The surface this binder covers is a mostly helical stretch of the antitoxin HigA from Betaproteobacteria. Leucine, isoleucine, valine and alanine form a greasy strip, with positively charged arginines around it and a loop leading to a more polar patch of serines and glutamine.

The target's sequence is: MNRHVAGDSSPKRGVSATERIARIRNNPLRAVAIVKGRQRLAKVADHLNPGFRPLSALRLAAGLSQSELAGKMDMKQPNIARLEKKPGDPSLSTLQKLAAVLGVDIREVIAAVEATNKAEADRV

The starting design, a minibinder of 69 residues in three helices, is: MSEIEKAEKALSELLKELEKDGPEPAKILEDFFKELLKAVEEDPEARDDLRDFFQFLEYMREAVEQRKQ

The two are predicted to dock like this:
């Protein structure tokens, strides 16, 4: 059963065990809305600081959580969080994989790393 | 202060600042937060997404503070 459907048509019987399990697990329409919401959030960040797109903004534009990106990168989520906060000097292979997973040109990934490192250096 | 309380305070401050740019940026942020809250009601694992969102709010709050300077 989906709460997005106008007019609930389950009046007199209780829901089946299969339907109850589906309601507990996941809402596919909600999952899509969250992906789209991440993408809209990335646009708000672009508005707040035009020309500054850190790795977290690139990830959100791709509709991914940190955990999802970590899985695609074959890394653990805390390592993705650290990479986004203080990228340092990532290897070329890491930059190439980020570009592939995020679906962007590697030059965008490099620019995001450089922008974050510069902002960290200027925070002193 | 808990992480949730810090994030709620950061969200409130950010929404006030974004409203100065017109209604749309703040509404996008607010609508996404509401969507995540509904997701958490349906699936407790969505708390990871909520935490991810709150971490990103810290970045946006810093960007807004830099704008004021």
């Amino acid at each position: 059963m989906n709460r997005h459907v106008a007019g609930d048509s389950s009046p007199k019987r209780g829901v089946s065990a299969t339907e109850r399990i589906a309601r507990i697990r996941n809402n596919p329409l909600r999952a899509v809305a969250i992906v789209k919401g991440r993408q809209r959030l990335a646009k708000v960040a672009d508005h707040l600081n035009p020309g500054f797109r850190p790795l977290s903004a690139l990830r959100l534009a791709a509709g991914l959580s940190q955990s999802e990106l970590a899985g695609k990168m074959d890394m653990k989520q805390p390592n993705i969080a650290r990479l986004e906060k203080k990228p340092g000097d990532p290897s070329l292979s890491t930059l190439q994989k980020l570009a592939a997973v995020l679906g962007v040109d590697i030059r965008e990934v490099i620019a995001a790393v450089e922008a974050t490192n510069k902002a960290e250096a200027d925070r002193v | 202060m808990s992480e949730i309380e810090k994030a709620e305070k950061a969200l409130s401050e950010l929404l006030k600042e974004l409203e100065k740019d017109g209604p749309e940026p703040a509404k996008i942020l607010e609508d996404f937060f509401k969507e995540l809250l509904k997701a958490v009601e349906e699936d407790p694992e969505a708390r990871d997404d909520l935490r991810d969102f709150f971490q990103f709010l810290e970045y946006m709050r810093e960007a807004v503070e830099q704008r004021k300077q």

All structures and outcomes here are computational predictions, not lab measurements. Each candidate makes one or more swaps in the best design so far and is compared with it.

What does D49Q do in the binder's third helix? The modelled interaction stays about as strong, and the starting design remains in place. Asp49 forms a salt bridge with the target's Arg38, and glutamine replaces it with a hydrogen bond. A neutral polar partner seems enough for this arginine.

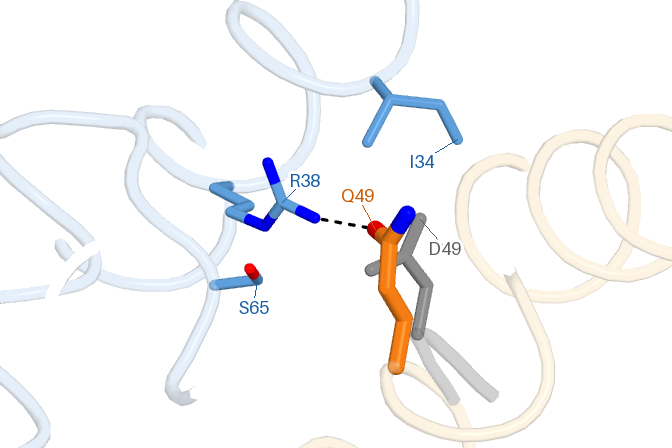
D49Q near the target's Ile34, Arg38 and Ser65, with the old side chain in gray, the new one in orange and target residues in blue. Only one of the repeated predictions is pictured each time, with dashes for its possible hydrogen bonds; the text counts only contacts that most of the models share.

How does F32E fare in the second helix? It is predicted to diminish binding sharply and is discarded. Phe32 lies across the target's Ile34, Gly37, Arg38 and Leu41. Glutamate keeps Gly37 and Leu41 and finds a salt bridge to the target's Arg40, but the binder shifts and loses links to Arg30 and Asn27. The new charge pair apparently cannot replace a broad nonpolar ring.

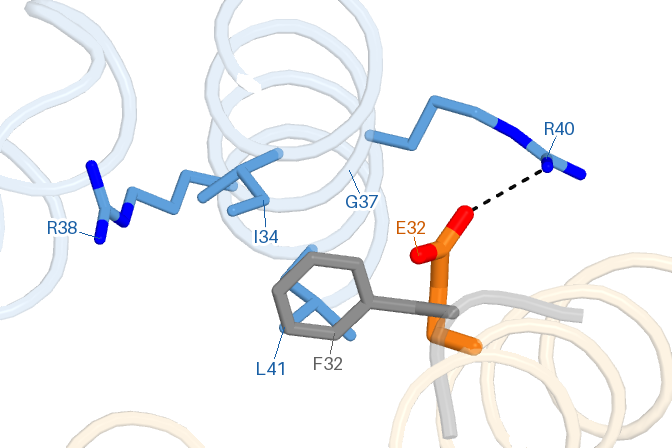
F32E with the target's Ile34, Gly37, Arg38, Arg40 and Leu41.

What about E35L, a turn further along? The modelled interaction gets stronger, making this the best design so far. Glu35 touches the target's Ala33 and pairs with its Arg30. Leucine gives up that salt bridge but rests against both Ala33 and Ile34, probably a profitable trade because it covers more of the greasy strip.

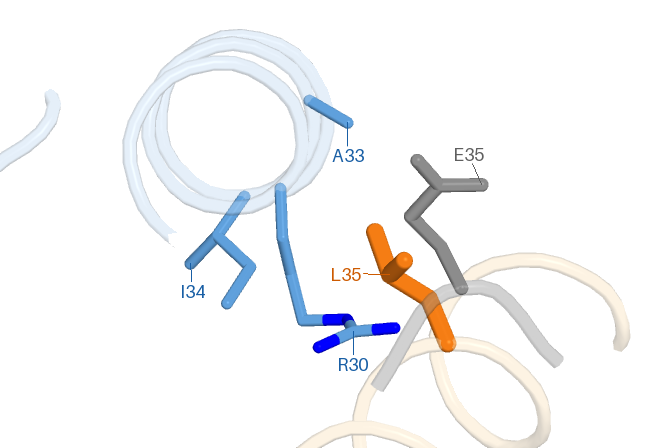
E35L beside the target's Arg30, Ala33 and Ile34.

Does K38Q make a difference? Predicted binding hardly moves, and the swap is left out. The binder's Lys38 only grazes the target's Arg30, and glutamine has no lasting contact. Removing a positive charge near an arginine sounds helpful, but these side chains may meet too loosely for it to matter.

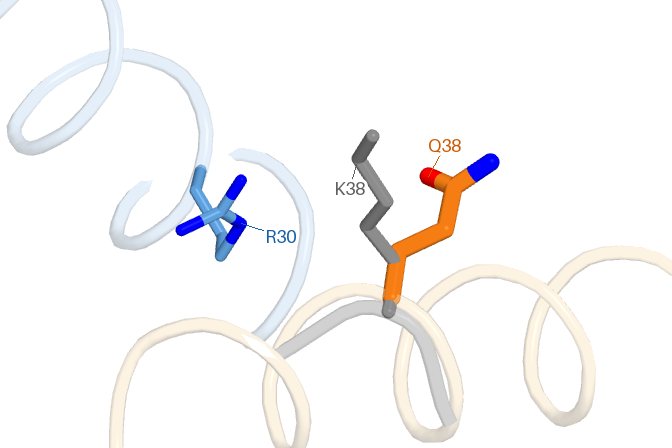
K38Q and the target's Arg30.

What happens with L18A in the first helix? The modelled interaction holds roughly level, so the binder keeps Leu18. That leucine touches the target's Val44 and Leu48, while alanine just brushes Leu48. The third helix gains contacts with the target's Asn49 and Phe52, which may offset the loss.

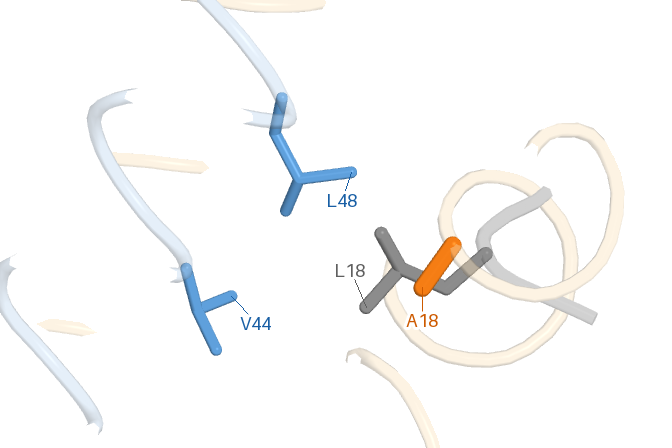
L18A near the target's Val44 and Leu48.

How does the binder take D52R? This swap is predicted to diminish binding and is dropped. Asp52 makes a salt bridge with the target's Arg59, although it also sits near the like-charged Glu84. Arginine hydrogen-bonds to the target's Gln66 but forfeits the bridge, suggesting that complementing Arg59 matters more than avoiding Glu84.

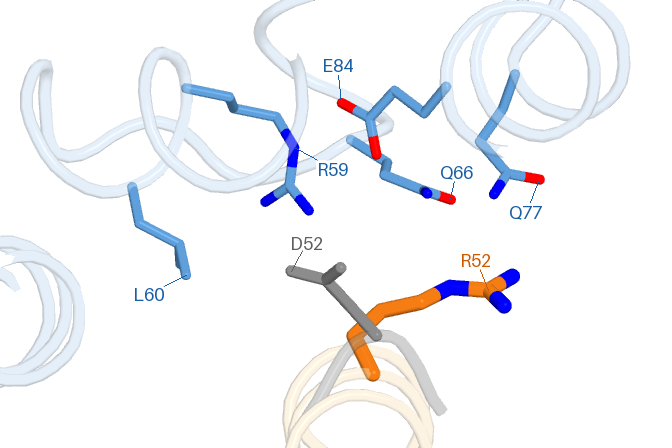
D52R among the target's Arg59, Leu60, Gln66, Gln77 and Glu84.

What comes of combining L18A, F32E and F53Y? The modelled interaction gets much weaker, and none is kept. Ala18 only skims the target, Glu32 misses the target's Ile34 and Arg38, and Tyr53 touches its Leu41 just as phenylalanine does. F32E is the likely culprit given its showing alone, though the tyrosine's effect cannot be separated.

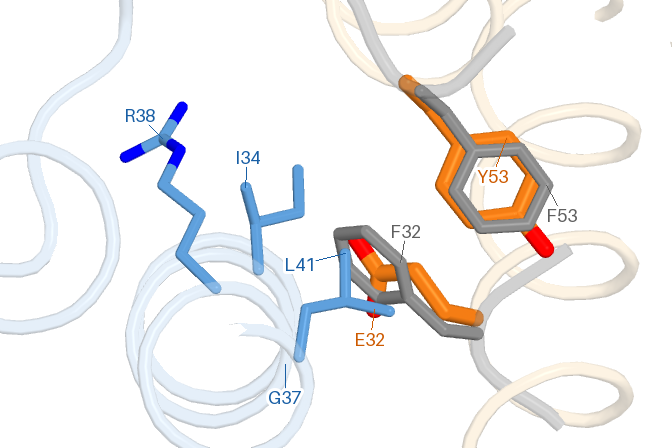
F32E and F53Y with the target's Ile34, Gly37, Arg38 and Leu41.

And D21N, E42R and D49Q together? A large drop in binding is predicted, so the trio is set aside. Asn21, in the first helix, loses aspartate's hydrogen bond to the target's His47. Arg42, in the second, turns a salt bridge with the target's Arg30 into a meeting of like charges. Gln49 again hydrogen-bonds to the target's Arg38. Since D49Q changes little alone, suspicion falls on the other two, especially the charge reversal, but neither is isolated.

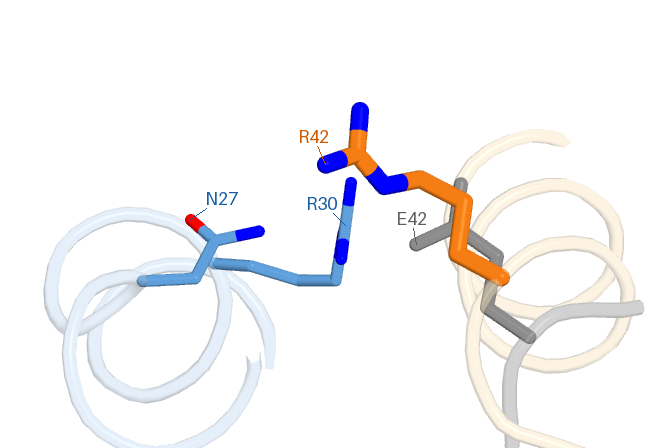
E42R beside the target's Asn27 and Arg30.

What does P25H do near the start of the second helix? It is predicted to boost binding and joins Leu35 in the best design so far. Proline scarcely reaches the target's Val44 and His47, whereas histidine settles against both. The longer side chain and flat ring seem to fill space at this edge, outweighing losses that include the hydrogen bond from the binder's Asp21 to His47.

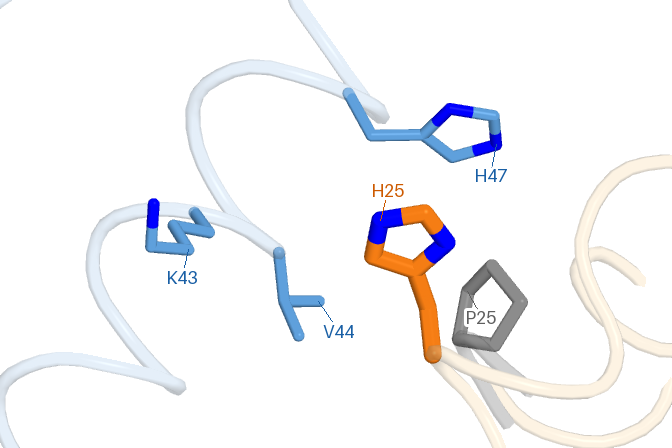
P25H with the target's Lys43, Val44 and His47.

How does D49L turn out? The modelled interaction gets far weaker, and Asp49 stays. Leucine loses the salt bridge to the target's Arg38 and makes only glancing contact with that residue and Ile34. Given that glutamine is tolerated, the position appears to need a hydrogen-bond acceptor more than a full negative charge.

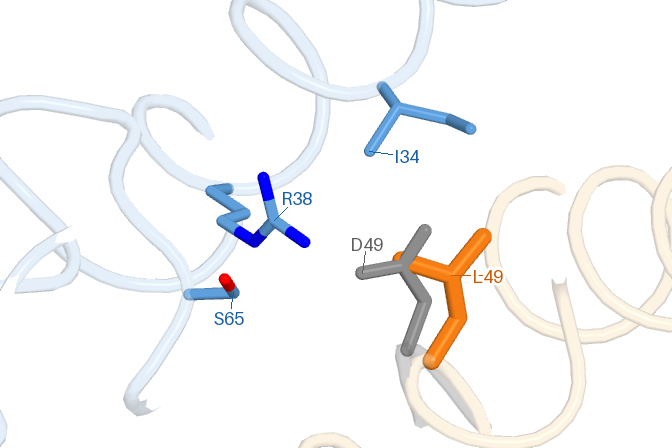
D49L near the target's Ile34, Arg38 and Ser65.

What if L18V, L29K and F56L arrive together, one in each helix? Predicted binding falls steeply, and the candidate is abandoned. Beforehand, Leu18 touches the target's Leu48, Leu29 its Val44, and Phe56 its Leu41, Ala45 and Leu60. The model cannot place the altered binder reliably, so the new contacts are unknown. Shrinking two nonpolar side chains and charging another plausibly erodes the greasy interface, but no single swap can be blamed.

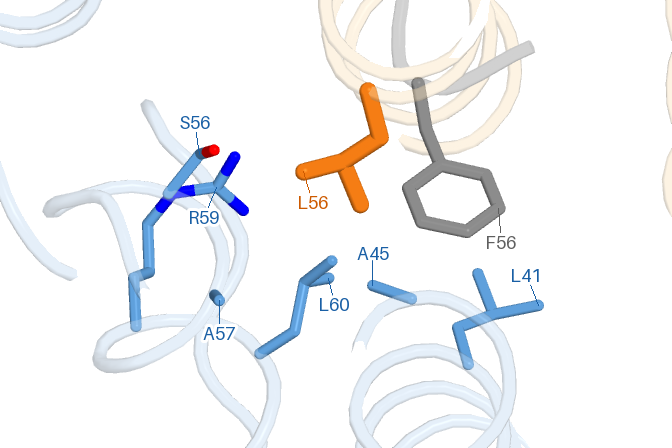
F56L, with the variant laid onto the earlier design's pose, among the target's Leu41, Ala45, Ser56, Ala57, Arg59 and Leu60.

What does F56L do alone? The modelled interaction gets weaker, though less drastically, and Phe56 is retained. Leucine still reaches the target's Leu41 and Leu60 but loses Ala45. The ring's size probably lets it span all of them, so being nonpolar is only part of the job.

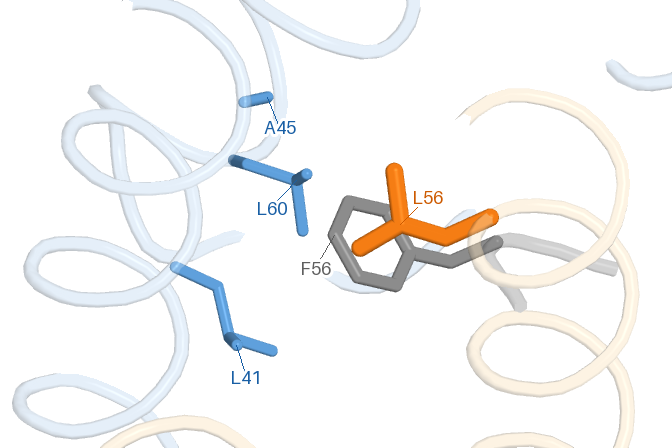
F56L with the target's Leu41, Ala45 and Leu60.

Does Q55N, next door, matter? Binding is predicted to stay much the same, and the swap is passed over. Gln55 hydrogen-bonds to the target's Gln66, which the shorter asparagine hardly reaches. Meanwhile the binder's Asp52 trades a bond to the Gln66 backbone for a salt bridge with the target's Arg59, perhaps evening things out.

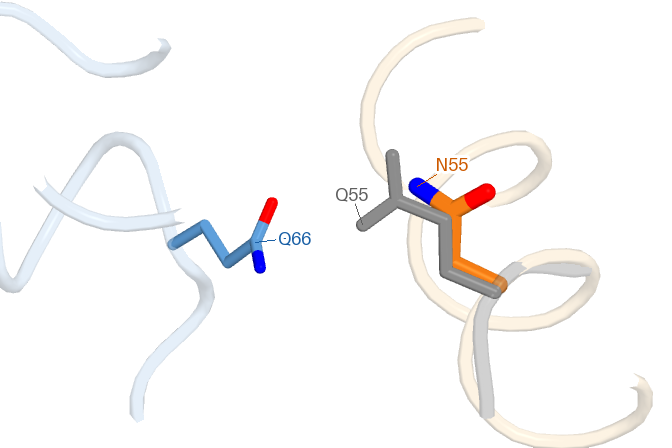
Q55N and the target's Gln66.

How does L18Q compare? It is predicted to diminish binding, so Leu18 stays. Both side chains touch the target's Leu48, and the contacts offer no clear explanation, though the binder's Leu29 does lose the target's Val44. Since alanine is tolerated, a polar group against a greasy surface may be the trouble.

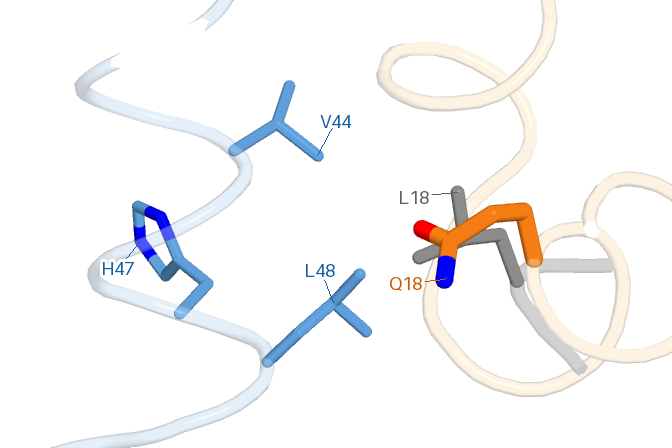
L18Q near the target's Val44, His47 and Leu48.

What about G22Y, in the loop between the first two helices? The modelled interaction gets stronger, and Tyr22 enters the best design so far. Glycine is just within reach of the target's His47, and tyrosine holds no consistent contact, so direct packing does not explain the gain. The effect may be indirect: the binder's Phe32, Asp52 and Tyr59 pick up the target's Arg38, Arg59 and Ala45, respectively, while some other contacts fade.

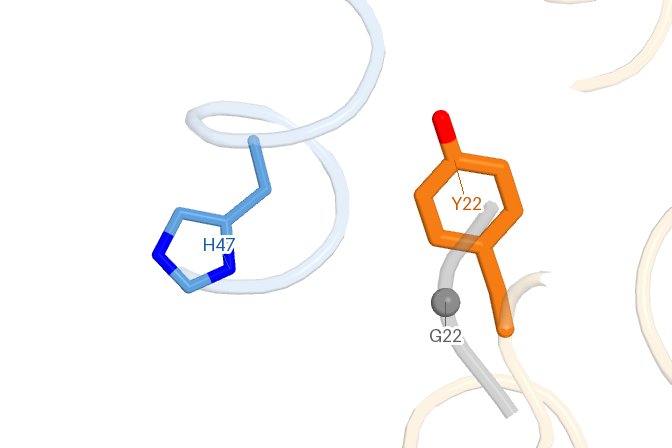
G22Y and the target's His47.

Where do I28Y, M60Q and R67G lead? Together they are predicted to diminish binding greatly, and all are dropped. Ile28, in the second helix, touches the target's Arg40 and Val44, while tyrosine leaves Val44 and hydrogen-bonds to the backbone of Gly37. In the third helix, Gln60 keeps the target's Ala45 but loses methionine's contacts with Val44 and Leu48, and Gly67 gives up arginine's faint contacts. The binder shifts, and its Phe32 loses the target's Ile34 and Arg38. Disrupted nonpolar packing is a plausible cause, though the swaps cannot be judged separately.

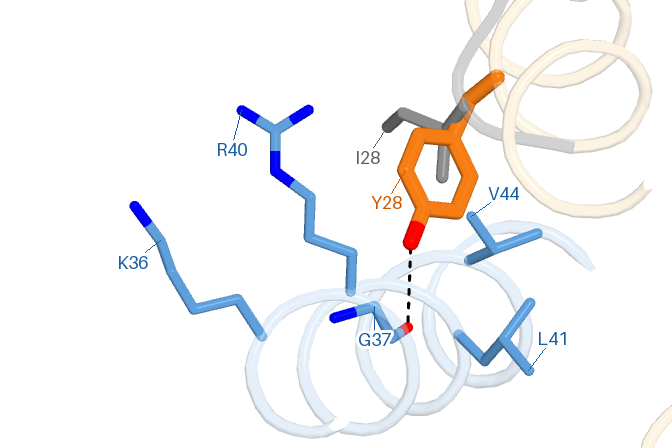
I28Y among the target's Lys36, Gly37, Arg40, Leu41 and Val44.

What do D48E, D52E and A63V bring to the third helix? The trio is predicted to boost binding and is carried into the best design so far. Glu48 hydrogen-bonds to the target's Ser67, which aspartate only approaches. Glu52 keeps the salt bridge to the target's Arg59 while adding contact with Ser65 and Gln66, including a hydrogen bond to the latter's backbone. Val63 keeps alanine's contact with the target's Asn49 and adds Leu48. Each side chain grows without changing character, so extra reach may explain their shared gain.

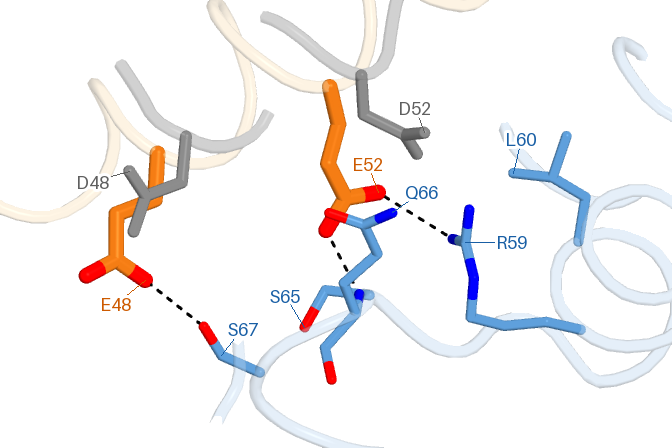
D52E and D48E with the target's Arg59, Leu60, Ser65, Gln66 and Ser67.

How do D49Q, F54Y and M60L fare in that same helix? The modelled interaction is essentially unchanged, and they are not adopted. Gln49 again substitutes a hydrogen bond for the salt bridge to the target's Arg38. Neither ring at binder position 54 engages the target steadily, and Leu60 touches the target's Ala45 as methionine does. Each position keeps much the same role.

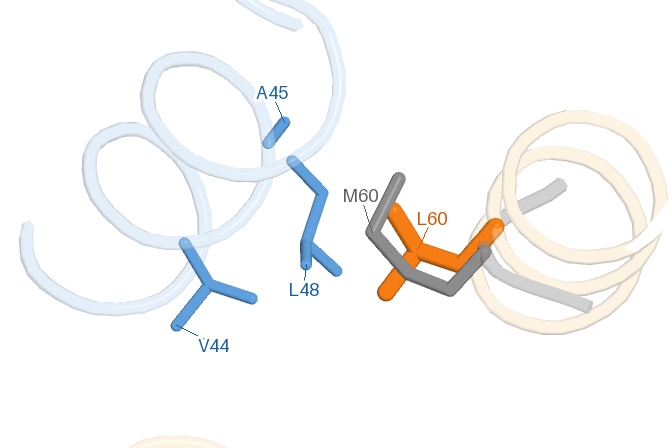
M60L near the target's Val44, Ala45 and Leu48.

What does K38E do? Predicted binding remains about where it is, so the binder keeps Lys38. Glutamate sits more closely against the target's Arg30 than lysine does, but forms no salt bridge. With positive, neutral and negative side chains all performing alike, charge seems unimportant here.

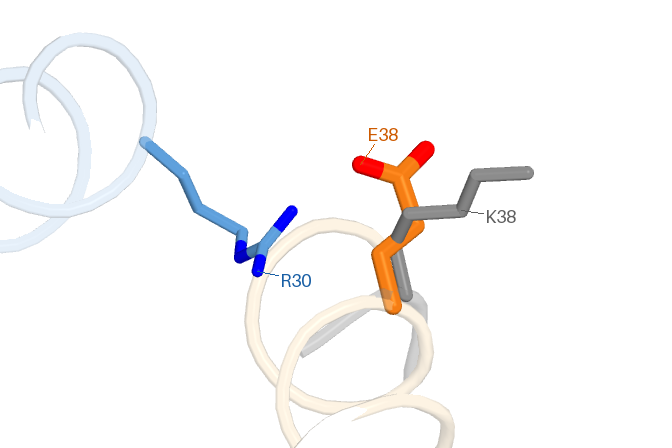
K38E beside the target's Arg30.

The best design overall carries G22Y, P25H, E35L, D48E, D52E and A63V. It is predicted to bind far more strongly than the starting design, and the model is confident in its interface, where Tyr22 now touches the target's Leu48.

Its sequence is: MSEIEKAEKALSELLKELEKDYPEHAKILEDFFKLLLKAVEEDPEAREDLREFFQFLEYMREVVEQRKQ

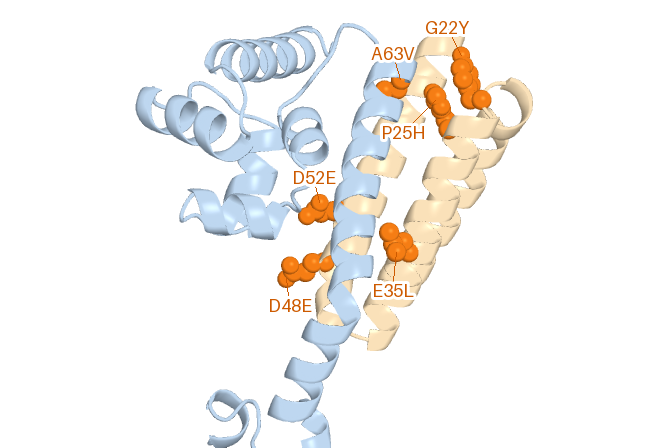
The whole final complex, with the target in pale blue, the binder in pale orange and side chains that differ from the start as orange spheres.

For this target, the predictions favor a broad nonpolar center. The binder's Phe32 and Phe56 flank the target's Leu41, supported by Ile28 and Phe53. Leucine at binder position 35 extends the coverage to the target's Ala33 and Ile34. At the other end, the binder's His25, Tyr22 and Val63 gather around the target's Leu48, although valine's benefit is seen only in combination.

Around that center, the predictions favor partners for the target's arginines: a hydrogen-bond acceptor at binder position 49 for Arg38, an acid at 52 for Arg59 and, less certainly, an acid at 42 for Arg30. Glutamates at binder positions 48 and 52 appear to suit the target's polar patch from Ser65 to Ser67, while positions 38 and 55 seem forgiving. The changes to avoid are a charge in place of Phe32, a smaller side chain in place of Phe56, a polar one at 18, a greasy one at 49, and positive charges facing the target's Arg59 or, probably, Arg30 from position 42.